Client: The target is the glyoxalase/bleomycin resistance protein/dioxygenase from Streptococcus gallolyticus.

Target sequence: MKSISQIMLYVEDTEKCATFWVEKIGFTLKQTMLGPAETTAFVLVPQADSETAIVLLNKRAVAEYSPEVNLETPSLMFSCDDVKQTRENLTRLGVVVGDIVQIGNVLTCNFCDPEGHYFAFSESK

Starting nanobody, numbered sequentially along the chain: QVQLQESGGGLVQAGGSLRLSCAASGSIRIRRESGWYRQAPGKQRELLASINILLKTKYADSVKDRFTISRDNAKNTVYLQINSLKPEDTAVYYCNSDIRDEDGEDGDYWGQGTQVTVSS

Modelled complex:
Amino acid sequence: MKSISQIMLYVEDTEKCATFWVEKIGFTLKQTMLGPAETTAFVLVPQADSETAIVLLNKRAVAEYSPEVNLETPSLMFSCDDVKQTRENLTRLGVVVGDIVQIGNVLTCNFCDPEGHYFAFSESK
Amino acid sequence: QVQLQESGGGLVQAGGSLRLSCAASGSIRIRRESGWYRQAPGKQRELLASINILLKTKYADSVKDRFTISRDNAKNTVYLQINSLKPEDTAVYYCNSDIRDEDGEDGDYWGQGTQVTVSS
Repeated sequence: MKSISQIMLYVEDTEKCATFWVEKIGFTLKQTMLGPAETTAFVLVPQADSETAIVLLNKRAVAEYSPEVNLETPSLMFSCDDVKQTRENLTRLGVVVGDIVQIGNVLTCNFCDPEGHYFAFSESK
Repeated sequence: QVQLQESGGGLVQAGGSLRLSCAASGSIRIRRESGWYRQAPGKQRELLASINILLKTKYADSVKDRFTISRDNAKNTVYLQINSLKPEDTAVYYCNSDIRDEDGEDGDYWGQGTQVTVSS
């Protein structure tokens, strides 16, 4: 094993969620793929050369074709340069965000996708 | 200031191919829907193809089997591959993009155009 190449997020509306990640969070759509039941999966990266992608998959199609798969949303922490600035930018774009919380020496903040899934970001060194 | 610049046009024999490019420069935060248009002398500007932020494409029936729109988000460039060219494809080709700049202002931008001339 070398690294995590893909993290699957199972969502009800892949187009709406992909638009959110690109327009609001600032990810780049790397490619589309054919998912189960002829659905479209979206491969999203924070930067063009990122080793790890988020893949948005249709939750209902995956449930039908692969009933053993855990469809719950994982807890993900993203890195950013400036938590306060990032929160301000997301707020201006209409993203639902939480309060900034300090955990040890690290500032963190969460945000919500269009389907009520929460994710967090923190400052990288 | 955002600018769009087309390139890749020129003179080509019938049956040939060209790849048109539309590079965006300036203070760009998001390049949303983009399209390729053409205008022959004395005719109205015609939409040929569009591609949205999710890479979903649409084509005019007249070019559906011969033209392919694509985009490279890393290079801020939108492409039109034009194959099996015919003399009636002779026109100035323009790109258009809906762009949000770094100040958060939305704008509809056009390039200056690139000439495609198809000889028989």

Consultant: Every structure and change in binding discussed here is predicted, not measured.

Client: The first trial changes the binder's Ile30 to Leu in CDR1 and Leu54 to Phe in CDR2. What happens?

Consultant: Ile30 rests against the target's Glu23, and Leu54 against its Glu15, Ala18 and Phe42. The pair ranks worse, and the model cannot place the binder reliably. Phenylalanine may be too bulky, though either mutation could be responsible.

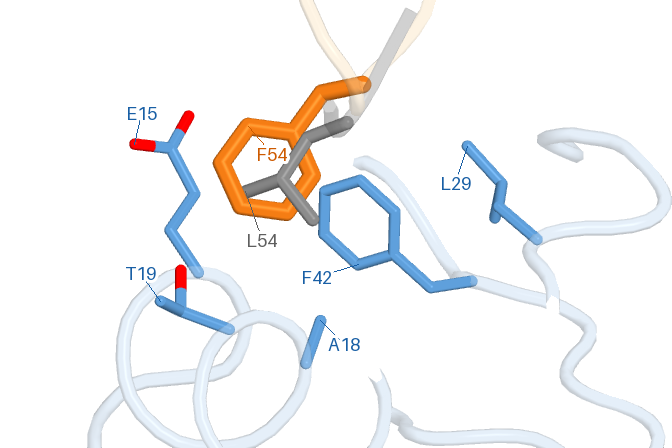
Leu54 to Phe near target Glu15, Ala18 and Phe42, with the old side chain gray, the new one orange and target residues blue. Dashes in these pictures mark polar contacts in a single prediction; the text goes by what most predictions agree on, which may be fewer bonds.

Client: What about Arg29 to Phe, Ser34 to Ala and Leu55 to Arg?

Consultant: In CDR1, Arg29 grazes target Leu93 and Ser34 has no lasting contact, while CDR2's Leu55 lies against target Leu29. These mutations are predicted to destabilize the complex. No dependable pose emerges; a charge may spoil the leucine pairing, but that change is not isolated.

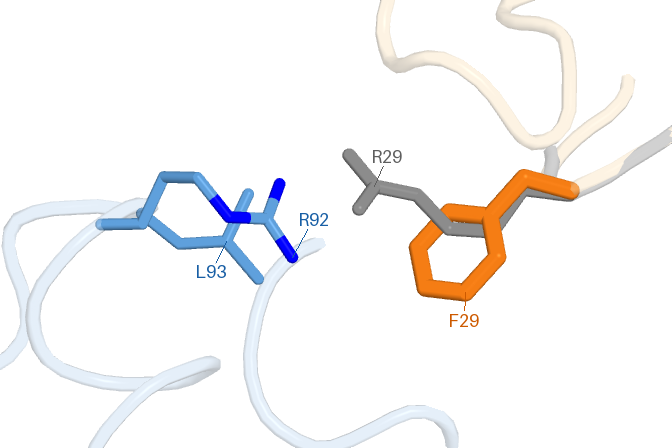
Arg29 to Phe, laid onto the earlier design's pose, near target Arg92 and Leu93.

Client: And Ile30 to Glu with Arg32 to Lys?

Consultant: Both CDR1 residues meet target Glu23, Arg32 only lightly. By the model, this variant is less likely to bind. Its placement is uncertain, but the two glutamates could repel each other.

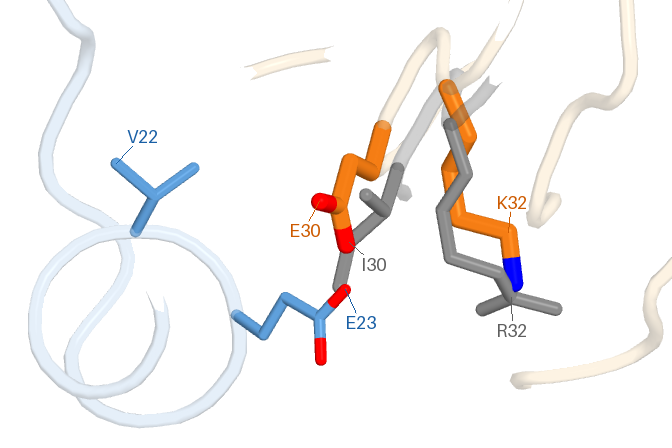
Ile30 to Glu and Arg32 to Lys beside target Val22 and Glu23.

Client: How does Lys56 to Ile fare?

Consultant: Lys56, in CDR2, forms a salt bridge with target Glu15. The mutation ranks worse, with no trustworthy pose. Isoleucine cannot pair with a charge, which probably accounts for it.

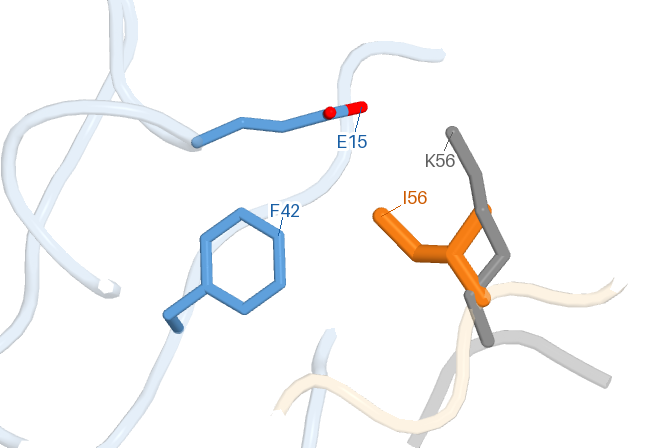
Lys56 to Ile near target Glu15 and Phe42.

Client: Leu54 to Ala together with Leu55 to Glu?

Consultant: These leucines cover the target's Glu15, Ala18, Phe42 and Leu29. Replacing them is predicted to destabilize the complex. The new contacts are unclear, but shrinking one and charging the other plausibly sacrifices hydrophobic packing.

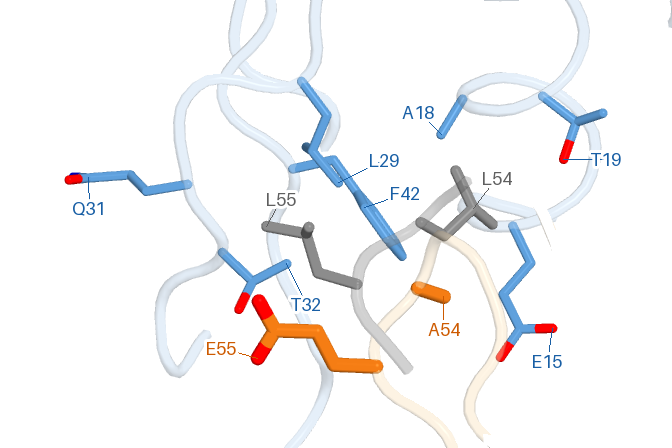
Leu54 to Ala and Leu55 to Glu near target Glu15, Ala18, Leu29 and Phe42.

Client: What does Leu54 to Pro do?

Consultant: It removes the leucine lying on target Glu15, Ala18 and Phe42, and ranks worse. The model finds no convincing arrangement. Proline has less reach and may distort the loop.

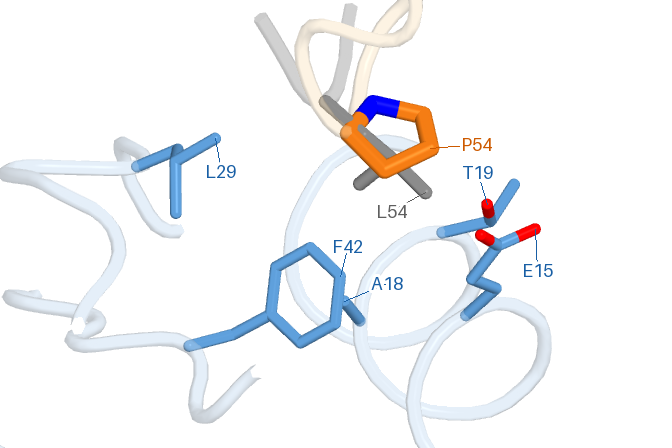
Leu54 to Pro facing target Glu15, Ala18 and Phe42.

Client: And Arg32 to Asn?

Consultant: Arg32 only brushes target Glu23. The variant is less likely to bind, by the model, and has no settled pose. So faint a contact explains little, though a long positive side chain may help near that glutamate.

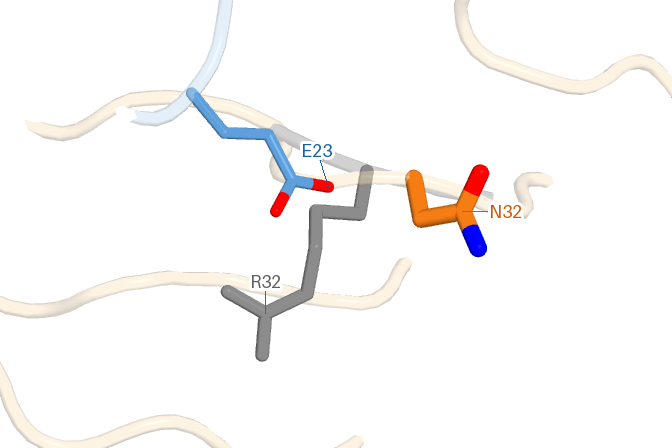
Arg32 to Asn beside target Glu23.

Client: Suppose Arg29 to Phe comes with Lys56 to Ile?

Consultant: Arg29 skims target Leu93, and Lys56 pairs with target Glu15. The combination ranks worse, so the starting design remains the incumbent. There is no reliable pose, and losing the lysine may be explanation enough.

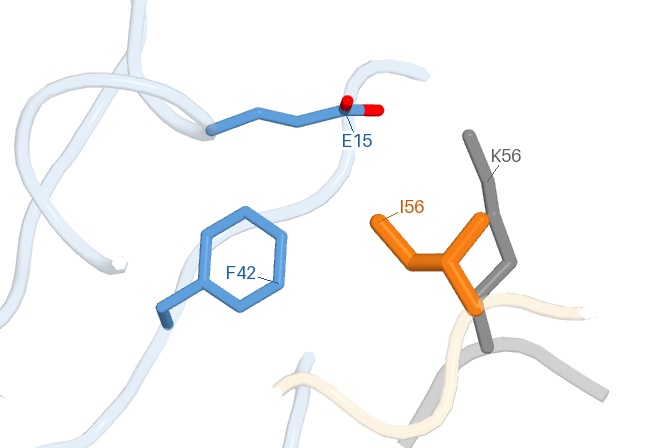
Lys56 to Ile with target Glu15 and Phe42.

Client: What about Ile53 to Met and Arg100 to His?

Consultant: Ile53, in CDR2, sits on Val22 and Glu23 of a target helix; Arg100, in CDR3, just reaches target Leu93. The pair is predicted to stabilize the complex, and both are carried forward. Met53 keeps those helix contacts and adds target Thr19, His100 makes no lasting contact, and binder Arg32 gains a salt bridge to Glu23. Flexible methionine may fit the helix better, but its contribution is not isolated.

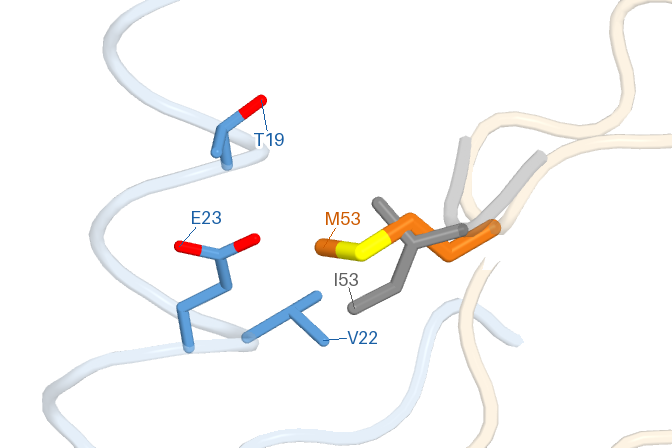
Ile53 to Met against target Thr19, Val22 and Glu23.

Client: On that incumbent, how do Ile30 to Val, Leu54 to Ile and Gly104 to Leu fare?

Consultant: Ile30 touches the target's Val22 and Glu23, and Leu54 its Glu15, Ala18, Leu29 and Phe42. Gly104, in CDR3, has no steady partner. This design ranks better and becomes the incumbent. Val30 and Ile54 keep those contacts except Leu29, while Leu104 settles onto the target's helical Asn89, Arg92 and Leu93. Binder Asp103 adds a backbone hydrogen bond to target Arg92, and Lys56 now also packs against target Glu15. Covering this second patch may be the benefit, although the three mutations cannot be separated.

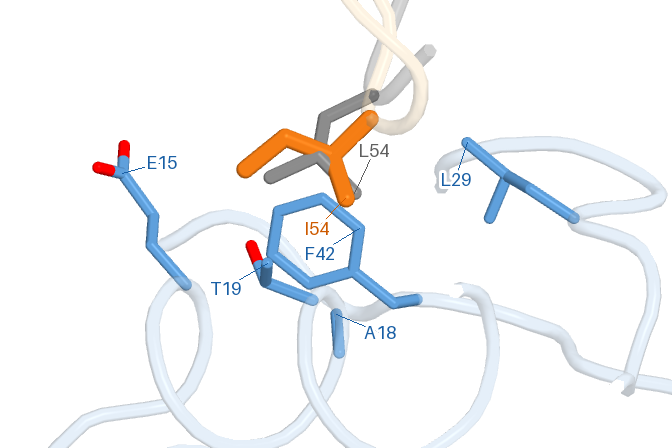
Leu54 to Ile near target Glu15, Ala18, Leu29 and Phe42.

Client: And reverting His100 to Arg?

Consultant: His100 lightly touches target Glu23. The reversion makes binding more likely, by the model, and is kept. Arg100 hydrogen-bonds to the target's Glu23 backbone and leans on its Leu93, while binder Arg29 loses its own bond to that backbone. Arginine's reach may outweigh sitting near the target's positive Lys24.

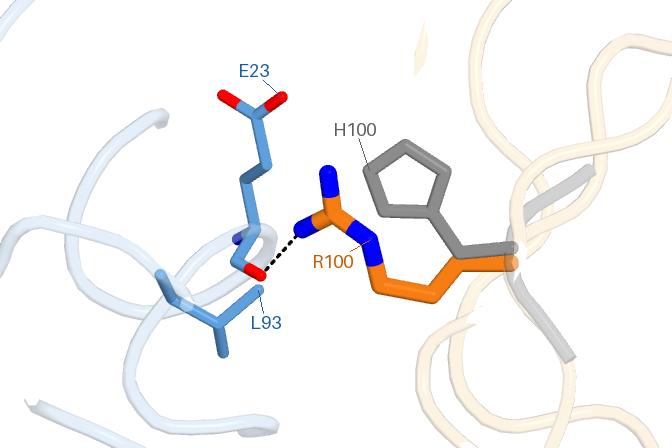
His100 to Arg near target Glu23 and Leu93.

Client: Then Arg100 to Pro?

Consultant: Arg100 has those contacts with target Glu23 and Leu93. Proline ranks worse. It holds no steady contact, and binder Leu104 leaves target Asn89 and Arg92 while gaining Glu23. Binder Arg29 regains its hydrogen bond, and Asp103 trades its backbone bond to target Arg92 for a salt bridge. Proline probably reshapes CDR3.

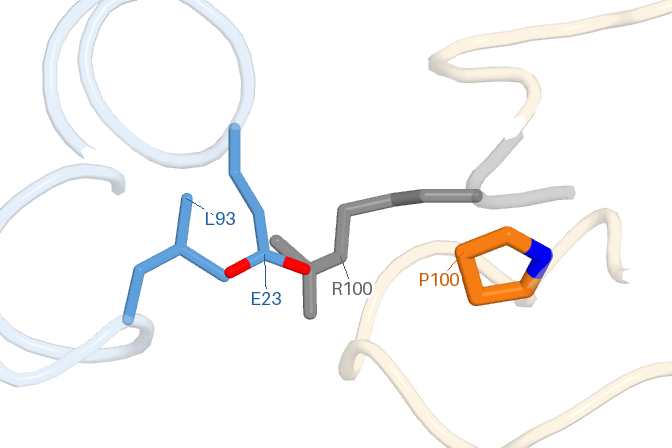
Arg100 to Pro near target Glu23 and Leu93.

Client: Arg100 to Leu instead?

Consultant: This replaces the same arginine, which spans target Glu23 and Leu93. It ranks about the same, so the incumbent stays. Leu100 only grazes both residues, suggesting the hydrogen bond is dispensable. Relief from repulsion by target Lys24 may offset the lost contacts.

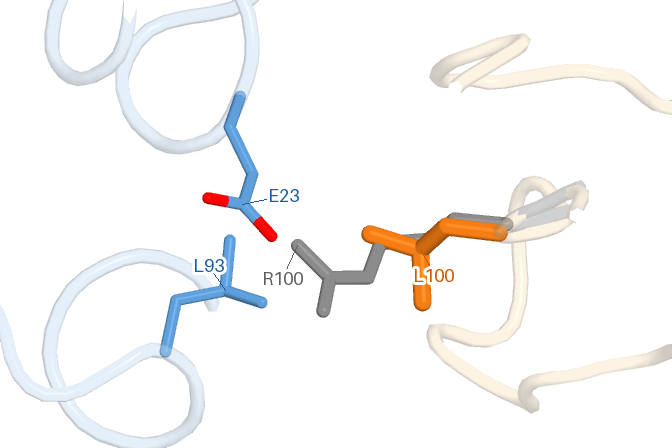
Arg100 to Leu beside target Glu23 and Leu93.

Client: What of Val30 to Phe, Met53 to Tyr and Leu104 to Gly?

Consultant: Val30 now only skims target Val22 and Glu23, Met53 presses on both, and Leu104 covers target Asn89, Arg92 and Leu93. The set is predicted to destabilize the complex greatly, leaving no credible pose. Two aromatic rings may crowd one patch while glycine abandons the other.

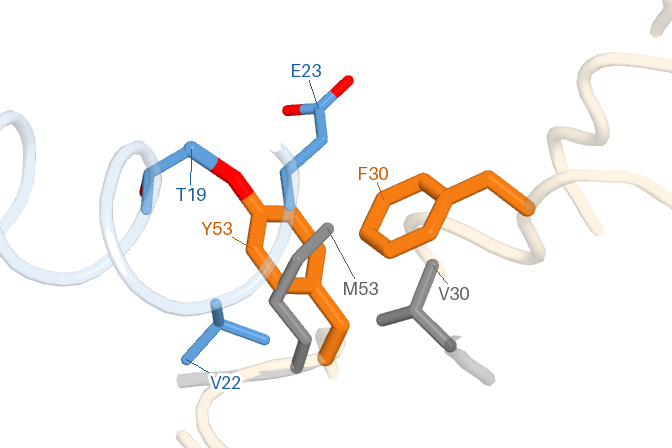
Met53 to Tyr and Val30 to Phe near target Thr19, Val22 and Glu23.

Client: And Arg29 to Phe by itself?

Consultant: Arg29 makes glancing contact with target Lys24, Ile25 and Leu93. The mutation ranks better and joins the incumbent. Phe29 lies against target Gly26 and Leu93, where a flat nonpolar ring plausibly fits well. Its earlier appearances involved other mutations and a different incumbent, either of which could have hidden the benefit.

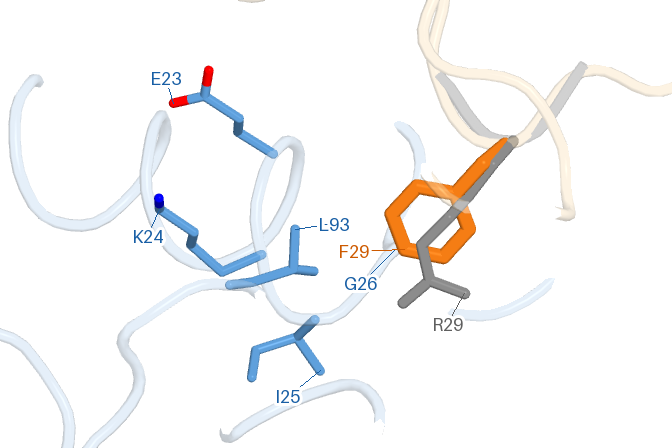
Arg29 to Phe near target Lys24, Ile25, Gly26 and Leu93.

Client: How about Arg100 to Lys?

Consultant: Arg100 still bonds to the target's Glu23 backbone and touches its Leu93, close to Lys24. By the model, the variant is far less likely to bind. Lys100 retains only the Leu93 contact. Keeping the charge without the hydrogen bond may be costly, but the contacts do not fully explain so large a drop.

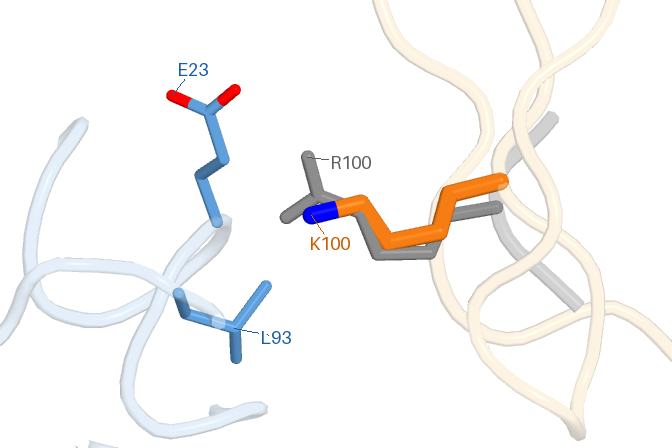
Arg100 to Lys near target Glu23 and Leu93.

Client: Which design is best overall?

Consultant: The one carrying Arg29 to Phe, Ile30 to Val, Ile53 to Met, Leu54 to Ile and Gly104 to Leu. It ranks far better than the start, with a confidently predicted interface.

Final sequence: QVQLQESGGGLVQAGGSLRLSCAASGSIFVRRESGWYRQAPGKQRELLASINMILKTKYADSVKDRFTISRDNAKNTVYLQINSLKPEDTAVYYCNSDIRDEDLEDGDYWGQGTQVTVSS

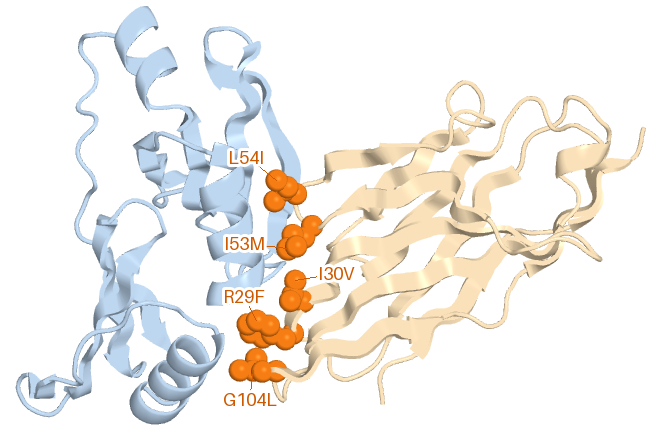
The final complex, target pale blue and binder pale orange, with side chains that differ from the start as orange spheres.

Client: So what does this target want from a binder?

Consultant: The predictions favor nonpolar side chains on two patches. On one, binder Met53 meets target Val22 and Glu23, Ile54 meets target Glu15, Ala18 and Phe42, and Leu55 meets target Leu29, whose backbone also bonds to the binder's framework Asn73. On the other, binder Phe29 and Leu104 gather around target Leu93.

They also favor complementary charges: binder Lys56 with target Glu15, binder Arg32 with target Glu23, and binder Glu105 with target Arg92. Binder position 100 accepts arginine or leucine, while histidine, proline and especially lysine rank worse.

Elsewhere in the binder, the predictions argue against proline at 54, isoleucine at 56 and asparagine at 32. Aromatic rings at 30, 53 or 54, charges at 30 or 55, and glycine at 104 also look unfavorable, though that evidence comes only from combined mutations.